# Fitting a nanobody to a mixed surface on a VapC toxin

The site on this VapC family toxin, from a type II toxin-antitoxin system of Vulcanisaeta, poses a problem of mixed chemistry. Its helices offer leucines, isoleucines and exposed backbone, with arginines and acidic residues close by. A binder has to cover the greasy parts without burying a charge or polar group that has no partner.

Target sequence: MRGKYLFDASALLLLLQRGDIITRTAVIKDIYILHLTIYEIGNVLWKEAHVLKRIRDPHRTAEIVQEILKQINMLADPPLAEVLRLSLSKGLTFYDASYVYAAESMGMTLVTEDKQILKSTSSAISFKEFVDAVARDNSRH

Starting nanobody: QVQLQESGGGLVQPGGSLRLSCAASGTNVDYSYMGWYRQAPGKERELVASILAGGFIYYAESVEGRFTISRDNVKNTLYLQMNSLKPEDTAMYYCRDHFSGSWGQGTQVTVSS

Folding the sequences together gives this model.
């Protein structure tokens, strides 16, 4: 699927580190997340601060991340019953199935670092593949 | 409002080291979203390293293990320690504040083979 991308938390974390990409309005307008993604990023920040001791000011870091996320499109939550049906049929957790269902139903490419999803979902790509795809679109190979 | 001034560039032999400095005003490097970029002749400016509010550090694959981004909140200065320099690292190096979009003037790094 060309042009629109749904990011899960694993890919979003990598995107947050790429100031050269995330500050490009032409790229960000095509990036989407779920409300679930907010809570997952919140838990990543908690782990980085509490478990890994990598964040000196967790509150300020969370404020900065939230300001960045305001520029990213938010999808409406996918319907519970359809996500559950997909979860059971594909052997995915409900959380993974939420991303897969949302991407498929909206004709988007799912960007994830989850290897199980990458193997099981033909429309999913890694963050590296996303960066390569964005470079090809901008440069017009 | 945000002003950035790079220094520490120069000519160095392959395998050598340099430390770049970016003195900042109008922003606090400890609570900012900043990065180092470089632009080689005939190439586009590329992100080399970045740091998000003392939490997340990114390095480009070509420099990982050789370069270290850091900062000093007393001097309000962002650093790039560059070790094991290669001719391919020759470029103008820029400091950027991603929120304001401000750039420094750049400092030249030349690695002479």
């Amino acid at each position: 699927m060309r042009g629109k991308y749904l990011f899960d938390a694993s890919a979003l974390l990598l995107l947050l580190q790429r100031g050269d990409i995330i500050t490009r309005t032409a790229v960000i307008k095509d990036i989407y997340i779920l409300h679930l993604t907010i809570y997952e990023i919140g838990n990543v920040l908690w782990k980085e601060a509490h478990v890994l001791k990598r964040i000196r000011d967790p509150h300020r870091t969370a404020e900065i991340v939230q300001e960045i996320l305001k520029q990213i499109n938010m999808l409406a939550d996918p319907p519970l019953a359809e996500v559950l049906r997909l979860s059971l049929s594909k052997g995915l957790t409900f959380y993974d199935a939420s991303y897969v269902y949302a991407a498929e139903s909206m004709g988007m490419t799912l960007v994830t670092e989850d290897k199980q999803i990458l193997k099981s979902t033909s429309s999913a790509i890694s963050f590296k593949e996303f960066v390569d795809a964005v470079a090809r679109d901008n440069s017009r190979h | 409002q945000v002003q950035l001034q790079e220094s520490g560039g120069g000519l160095v032999q392959p395998g050598g080291s340099l430390r770049l400095s970016c003195a900042a005003s109008g922003t606090n490097v400890d609570y900012s979203y900043m990065g180092w970029y470089r632009q080689a002749p005939g190439k586009e400016r590329e992100l080399v390293a970045s740091i998000l509010a003392g939490g997340f550090i990114y390095y480009a694959e070509s420099v990982e293990g050789r370069f270290t981004i850091s900062r000093d909140n007393v001097k309000n200065t962002l650093y790039l320690q560059m070790n094991s320099l290669k001719p391919e690292d020759t470029a103008m190096y820029y400091c950027r504040d991603h929120f304001s979009g401000s750039w420094g003037q750049g400092t030249q790094v030349t690695v002479s083979s």

Residues are numbered sequentially along each chain, not by an antibody scheme. All structures are computed, and each effect on binding is a judgment drawn from a model's assessment of the interface, not a measurement.

At the start, the nanobody's CDR1 reaches target Arg56 and Arg60, and its Tyr33 lies over target Gly19, Ile22 and Ile68. CDR2 places Phe56 and Tyr58 around target Gln17, while Phe99 of CDR3 meets target Ile64 and Ile68. Each candidate is made from, and compared with, the best design so far, the incumbent.

## Candidate 1

Changing Tyr31 to His, Tyr33 to Phe and Gly54 to Tyr makes predicted binding stronger. His31 hydrogen-bonds to target Arg60, which the tyrosine only leaned against. Phe33 gives up hydrogen bonds to the backbone of target Leu16 and Gly19, but keeps its nonpolar contacts and adds target Gln17 and Arg18. Tyr54 rests against target Arg56, which loses its salt bridge to binder Asp30. No single replacement can take the credit, and all three carry forward.

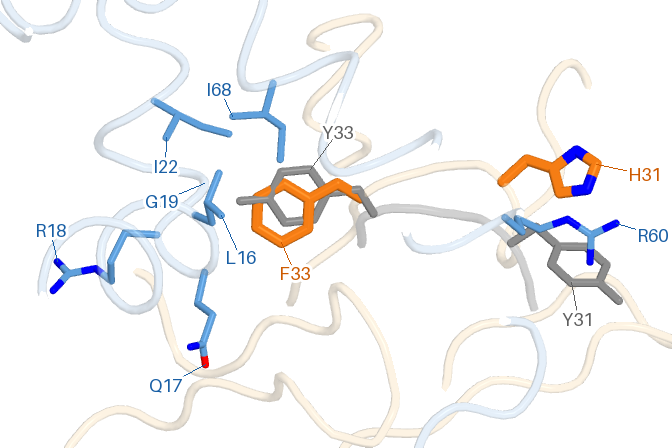
Tyr33 to Phe and Tyr31 to His near target Gly19, Ile22, Arg60 and Ile68, with old side chains gray, new ones orange and target residues blue. Only one of the repeated predictions is pictured each time, with dashes for its possible hydrogen bonds; the description keeps to bonds found in a majority of the models.

## Candidate 2

Tyr54 to Ala, in CDR2, gives stronger predicted binding and becomes the incumbent. The ring's contact with target Arg56 disappears, and the alanine only grazes target Arg54. The contacts do not explain the gain, but the tyrosine is evidently dispensable here.

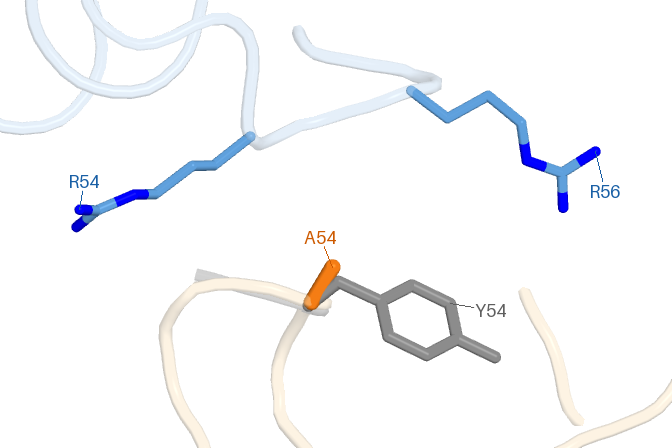
Tyr54 to Ala beside target Arg54 and Arg56.

## Candidate 3

With His31 to Tyr, Ser32 to Gly and Tyr58 to Asn, predicted binding is much weaker. The model cannot place this nanobody reliably, so only the old contacts can be read. His31 lay against target Arg60, Ser32 brushed target Ile64, and Tyr58 covered target Gln17 and Arg18. Since the starting design accommodated Tyr31, I suspect the other replacements more.

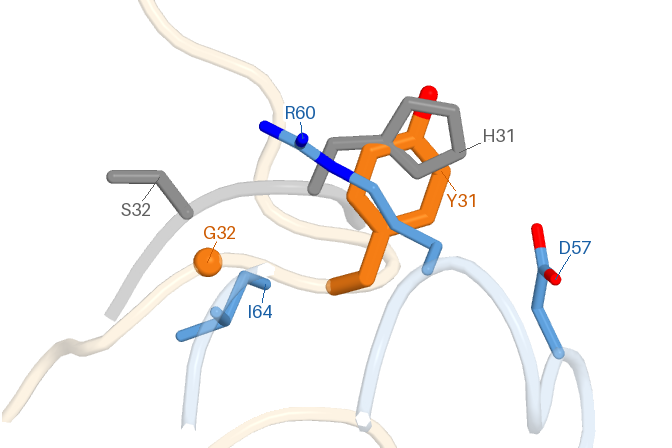
His31 to Tyr and Ser32 to Gly, with target Asp57, Arg60 and Ile64.

## Candidate 4

The single replacement Ala53 to Leu leaves predicted binding far weaker. Alanine just reached target Thr61, whereas leucine presses against both Thr61 and Ile55 of the target. Across the interface, binder Arg96 loses its hydrogen bond to target Thr23, and binder Phe99 leaves target Glu67. The larger side chain probably acts as a wedge, gaining local contact while unseating CDR3.

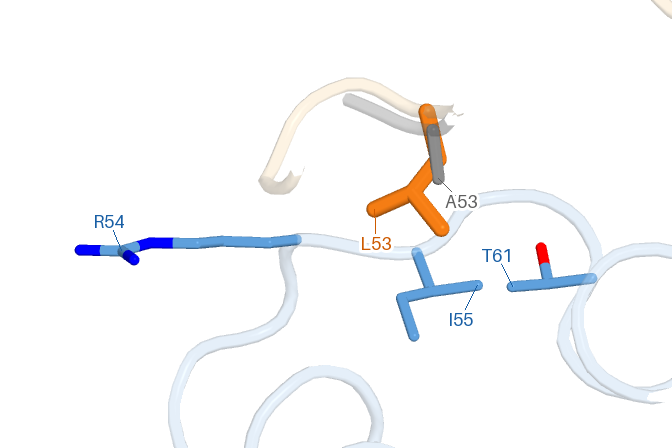
Ala53 to Leu among target Arg54, Ile55 and Thr61.

## Candidate 5

Phe56 to Tyr, Ile57 to Thr and Phe99 to Ile together yield much weaker predicted binding. Tyr56 picks up target Leu13 but loses Val44 and Leu45, perhaps because a hydroxyl suits those nonpolar neighbors poorly. Ile99 loses the ring's contacts with target Ile64 and Ile68 and only skims Glu67. Position 57 stays marginal. Either lost hydrophobic patch could account for the result.

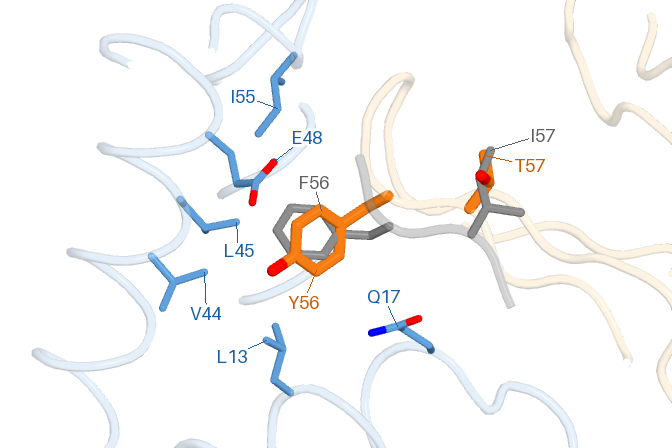
Phe56 to Tyr and Ile57 to Thr, with target Leu13, Gln17, Val44, Leu45 and Glu48.

## Candidate 6

After Gly55 to Ile, predicted binding is about the same, so the incumbent stays. The new side chain meets target Glu48, Arg54 and Ile55, where glycine offered almost nothing. However, binder Phe33 and Phe56 leave target Gln17, and binder Ser50 loses its hydrogen bond to that residue's backbone. The gains and losses appear to cancel.

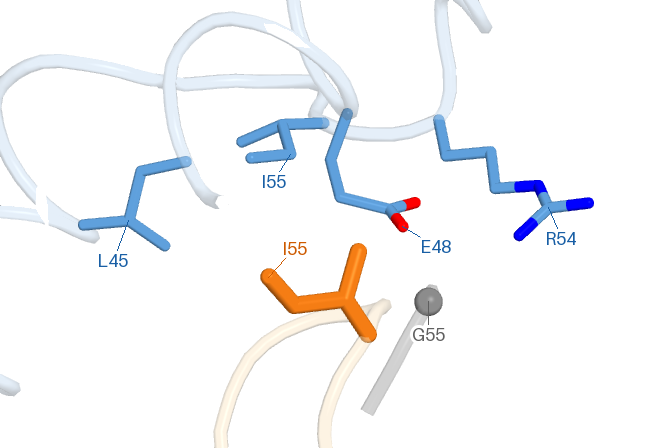
Gly55 to Ile next to target Glu48, Arg54 and Ile55.

## Candidate 7

His31 to Glu makes no appreciable difference to predicted binding and is not kept. One might expect a salt bridge with target Arg60, but the glutamate simply lies against it, as the histidine did. Opposite charges in proximity do not guarantee a useful pairing.

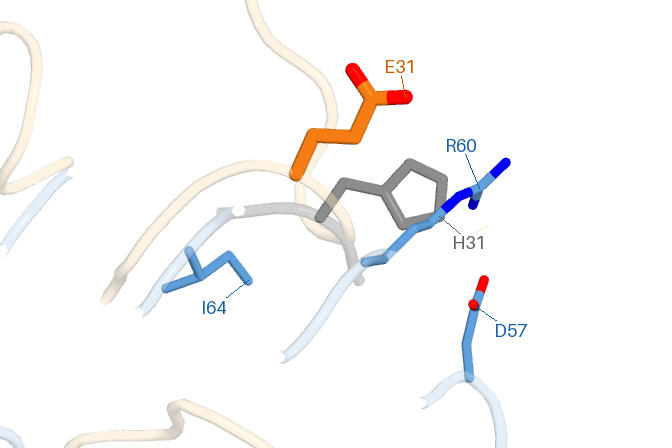
His31 to Glu near target Asp57, Arg60 and Ile64.

## Candidate 8

When Asp30 to Gln, Ser32 to Ala and Tyr58 to Lys are combined, predicted binding becomes far weaker, with no dependable docking arrangement. Glutamine lacks the charge for Asp30's salt bridge to target Arg56, which is present again in the incumbent. Lysine puts a positive charge where a ring covered target Gln17 and Arg18. As in candidate 3, positions 32 and 58 change together, so their effects cannot be separated.

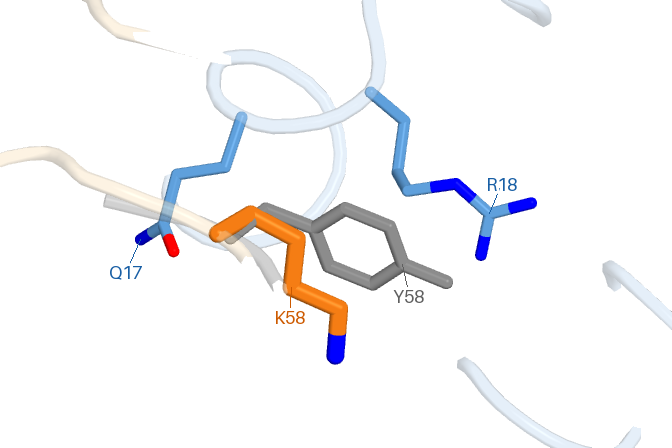
Tyr58 to Lys beside target Gln17 and Arg18.

## Candidate 9

Arg96 to Glu, in CDR3, results in much weaker predicted binding. The arginine touched and hydrogen-bonded to target Thr23, and without it the model finds no convincing complex. Glutamate is shorter and reverses the charge near the helix carrying target Asp20. Either difference could matter, as could a disturbance of the CDR3 loop itself.

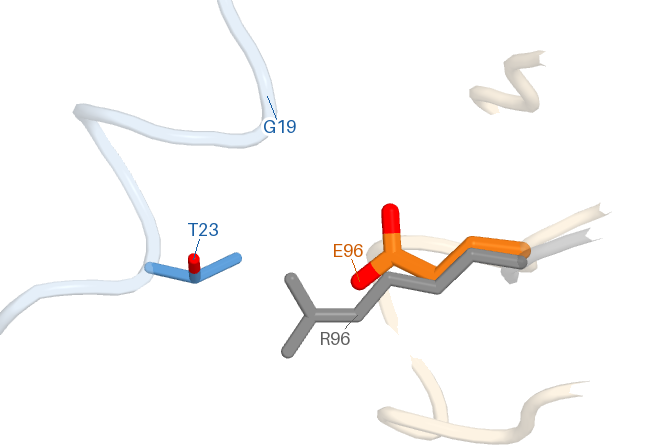
Arg96 to Glu, with target Gly19 and Thr23.

## Candidate 10

Asp30 to Pro, Ser32 to Gly and Ser50 to Leu leave predicted binding essentially unchanged, and the incumbent remains. The nanobody shifts on the target. Pro30 gives up the salt bridge to target Arg56, and Leu50 trades the backbone hydrogen bond at target Gln17 for contact with Gly19. Binder Leu52 gains target Leu16 and Ile68, which may compensate. Because Gly32 and the loss of Asp30 are tolerated here, Tyr58 becomes the likelier explanation for candidates 3 and 8.

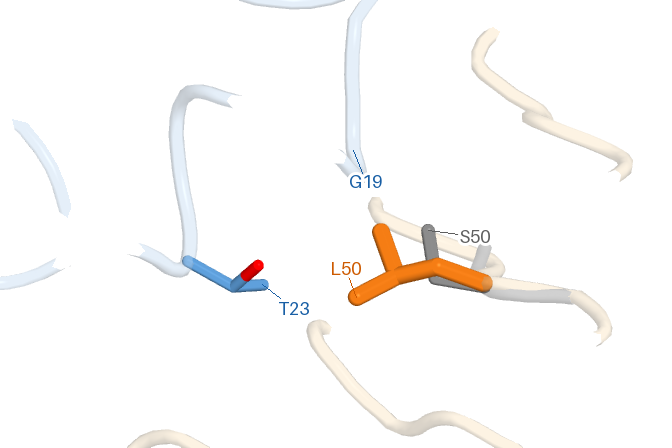
Ser50 to Leu near target Gly19 and Thr23, with the old binder laid onto the new pose.

## Candidate 11

For Leu52 to Ile, Ala53 to Phe and Arg96 to Leu, predicted binding is far weaker. No trustworthy placement emerges. Leu52 had rested on target Ile64, Ala53 sat beside target Thr61, and Arg96 bonded to target Thr23. Enlarging position 53 and replacing Arg96 each proved costly alone, so this tells us little about Ile52.

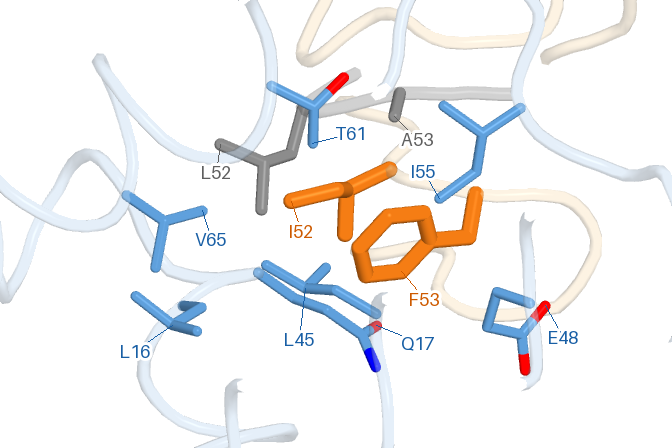
Leu52 to Ile and Ala53 to Phe, with target Leu16, Ile55, Thr61 and Val65.

## Candidate 12

Ala54 to Tyr, Gly55 to Ile and His98 to Phe produce stronger predicted binding, and all three enter the incumbent. Phe98 keeps target Gly19 and exchanges Thr23 for Asp20, while binder Tyr37 loses its contacts with Asp20. Binder Ile55 meets target Glu48 and Ile55, and Tyr54 only brushes target Arg54 and Arg56. Binder Leu52 and Phe56 gain target Ile68 and Leu16, respectively.

Earlier, Ile55 alone was neutral and Tyr54 ranked below alanine. That points toward Phe98, whose flat ring should suit the open surface over a glycine, but the replacements may also cooperate.

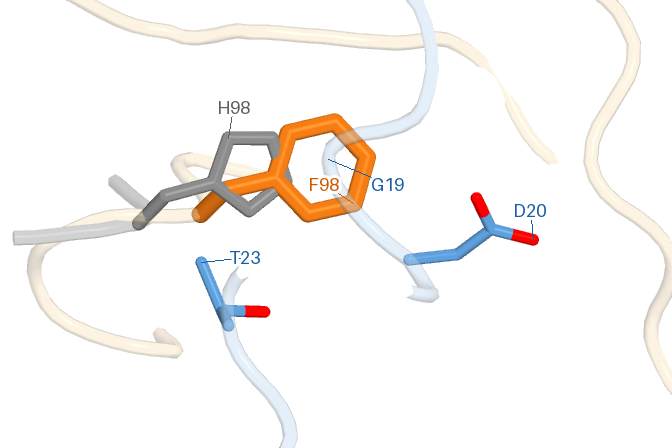
His98 to Phe beside target Gly19, Asp20 and Thr23.

## Candidate 13

With Asp30 to Glu, His31 to Phe and Phe33 to Trp, predicted binding holds level, so none is adopted. Trp33 retains the phenylalanine's contacts and extends to target Leu16 and Ile68, while Phe31 adds target Asp57. Glu30 keeps the charge but loses the salt bridge to target Arg56. There is room for larger rings in CDR1, though this combination gains nothing overall.

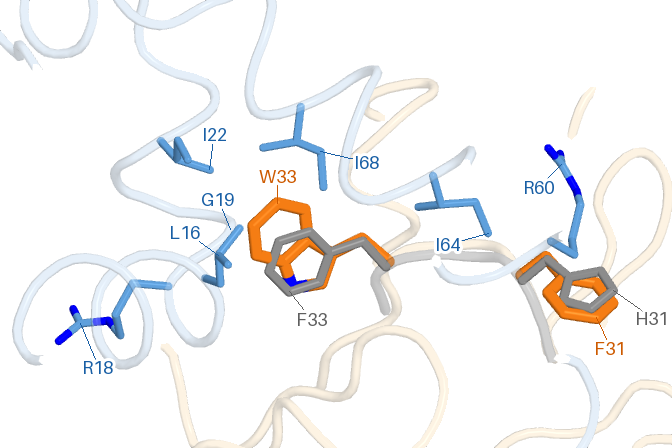
Phe33 to Trp and His31 to Phe, with target Leu16, Gly19, Ile22, Arg60 and Ile68.

## Candidate 14

Replacing His31 with Ser, Tyr54 with Leu and Phe98 with Leu makes predicted binding much weaker. Ser31 keeps target Arg60 but loses Ile64, and Leu54 settles against target Arg54. Leu98 leaves target Gly19 and Asp20, making only glancing contact with Thr23. This fits a preference for a ring at position 98, although the loss at position 31 may contribute.

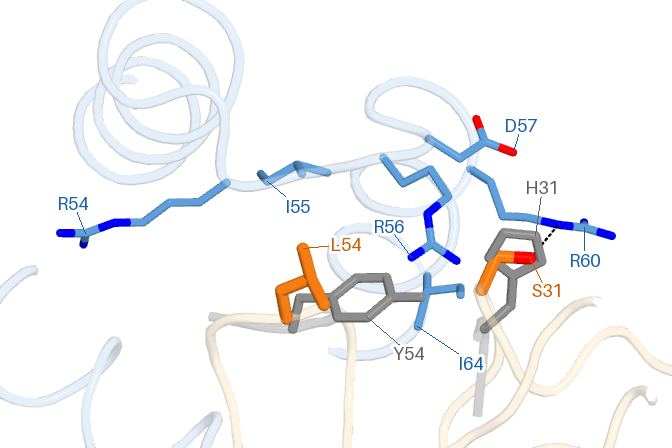
Tyr54 to Leu and His31 to Ser, with target Arg54, Arg56, Arg60 and Ile64.

## Candidate 15

Phe33 to Asp, Ser50 to Ala and Ile55 to Thr give far weaker predicted binding, and the model cannot settle on a complex. Aspartate puts a charge where a ring covered target Gln17, Arg18, Gly19 and Ile22. Ala50 lacks the hydroxyl for bonding to the backbone of target Gln17, and Thr55 offers less nonpolar surface to target Ile55. Positions 50 and 55 have tolerated other residues, so Asp33 is my main suspect.

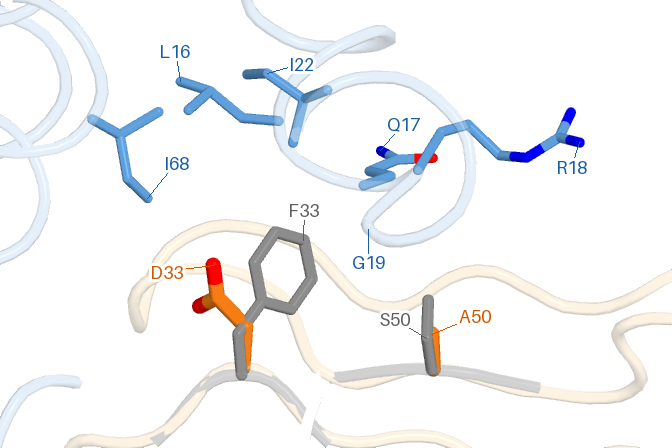
Phe33 to Asp and Ser50 to Ala near target Gln17, Gly19 and Ile22, with the variant laid onto the earlier design's pose.

## Candidate 16

Leu52 to Phe leaves predicted binding much as it was and is not retained. Leucine touched target Ile68, and the ring extends to Ile64 and Val65 as well. This nonpolar patch accepts either residue, and the extra contact brings no clear benefit.

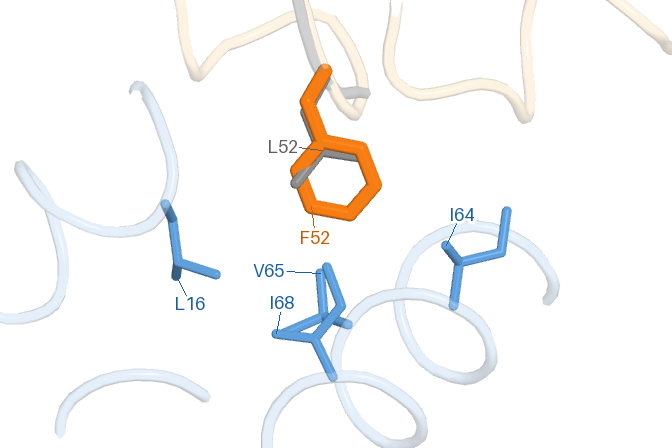
Leu52 to Phe among target Leu16, Ile64, Val65 and Ile68.

## What this target asks of a binder

The best design is candidate 12, which differs from the start at His31, Phe33, Tyr54, Ile55 and Phe98. Its interface is modelled with confidence, and its predicted binding is far stronger than the starting nanobody's.

Final sequence: QVQLQESGGGLVQPGGSLRLSCAASGTNVDHSFMGWYRQAPGKERELVASILAYIFIYYAESVEGRFTISRDNVKNTLYLQMNSLKPEDTAMYYCRDFFSGSWGQGTQVTVSS

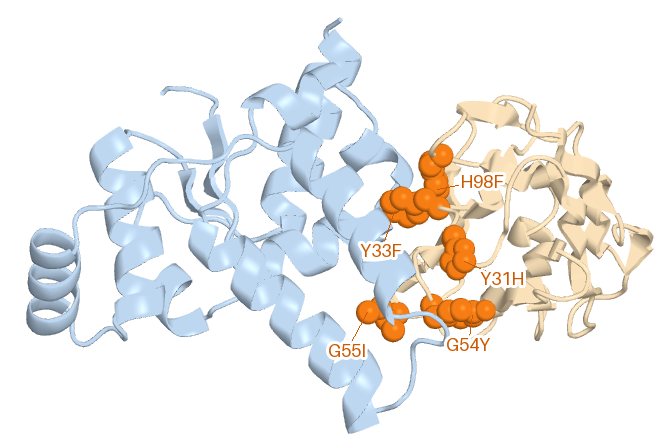
The final complex, with the target pale blue, the binder pale orange and side chains that differ from the start as orange spheres.

The predictions favor aromatic cover over the target stretch from Gln17 to Ile22, supplied by binder Phe33, Tyr58 and Phe98. They also favor nonpolar side chains on the flanking helices: binder Phe56 against target Leu13, Leu16 and Leu45, Phe99 against target Ile64 and Ile68, and Leu or Phe at binder position 52. Most of this evidence comes from combined replacements, so individual contributions remain inferences.

Single replacements argue for keeping binder Ala53 small and for preserving Arg96, although that arginine makes no clear target contact in the final model. Binder positions 30, 31, 50 and 55 allow more latitude, and the value of position 54 appears to depend on context.

The changes to avoid, by these predictions, are bulk at position 53, an acid at 96 and probably at 33, and trading the interface's central rings for smaller or charged side chains.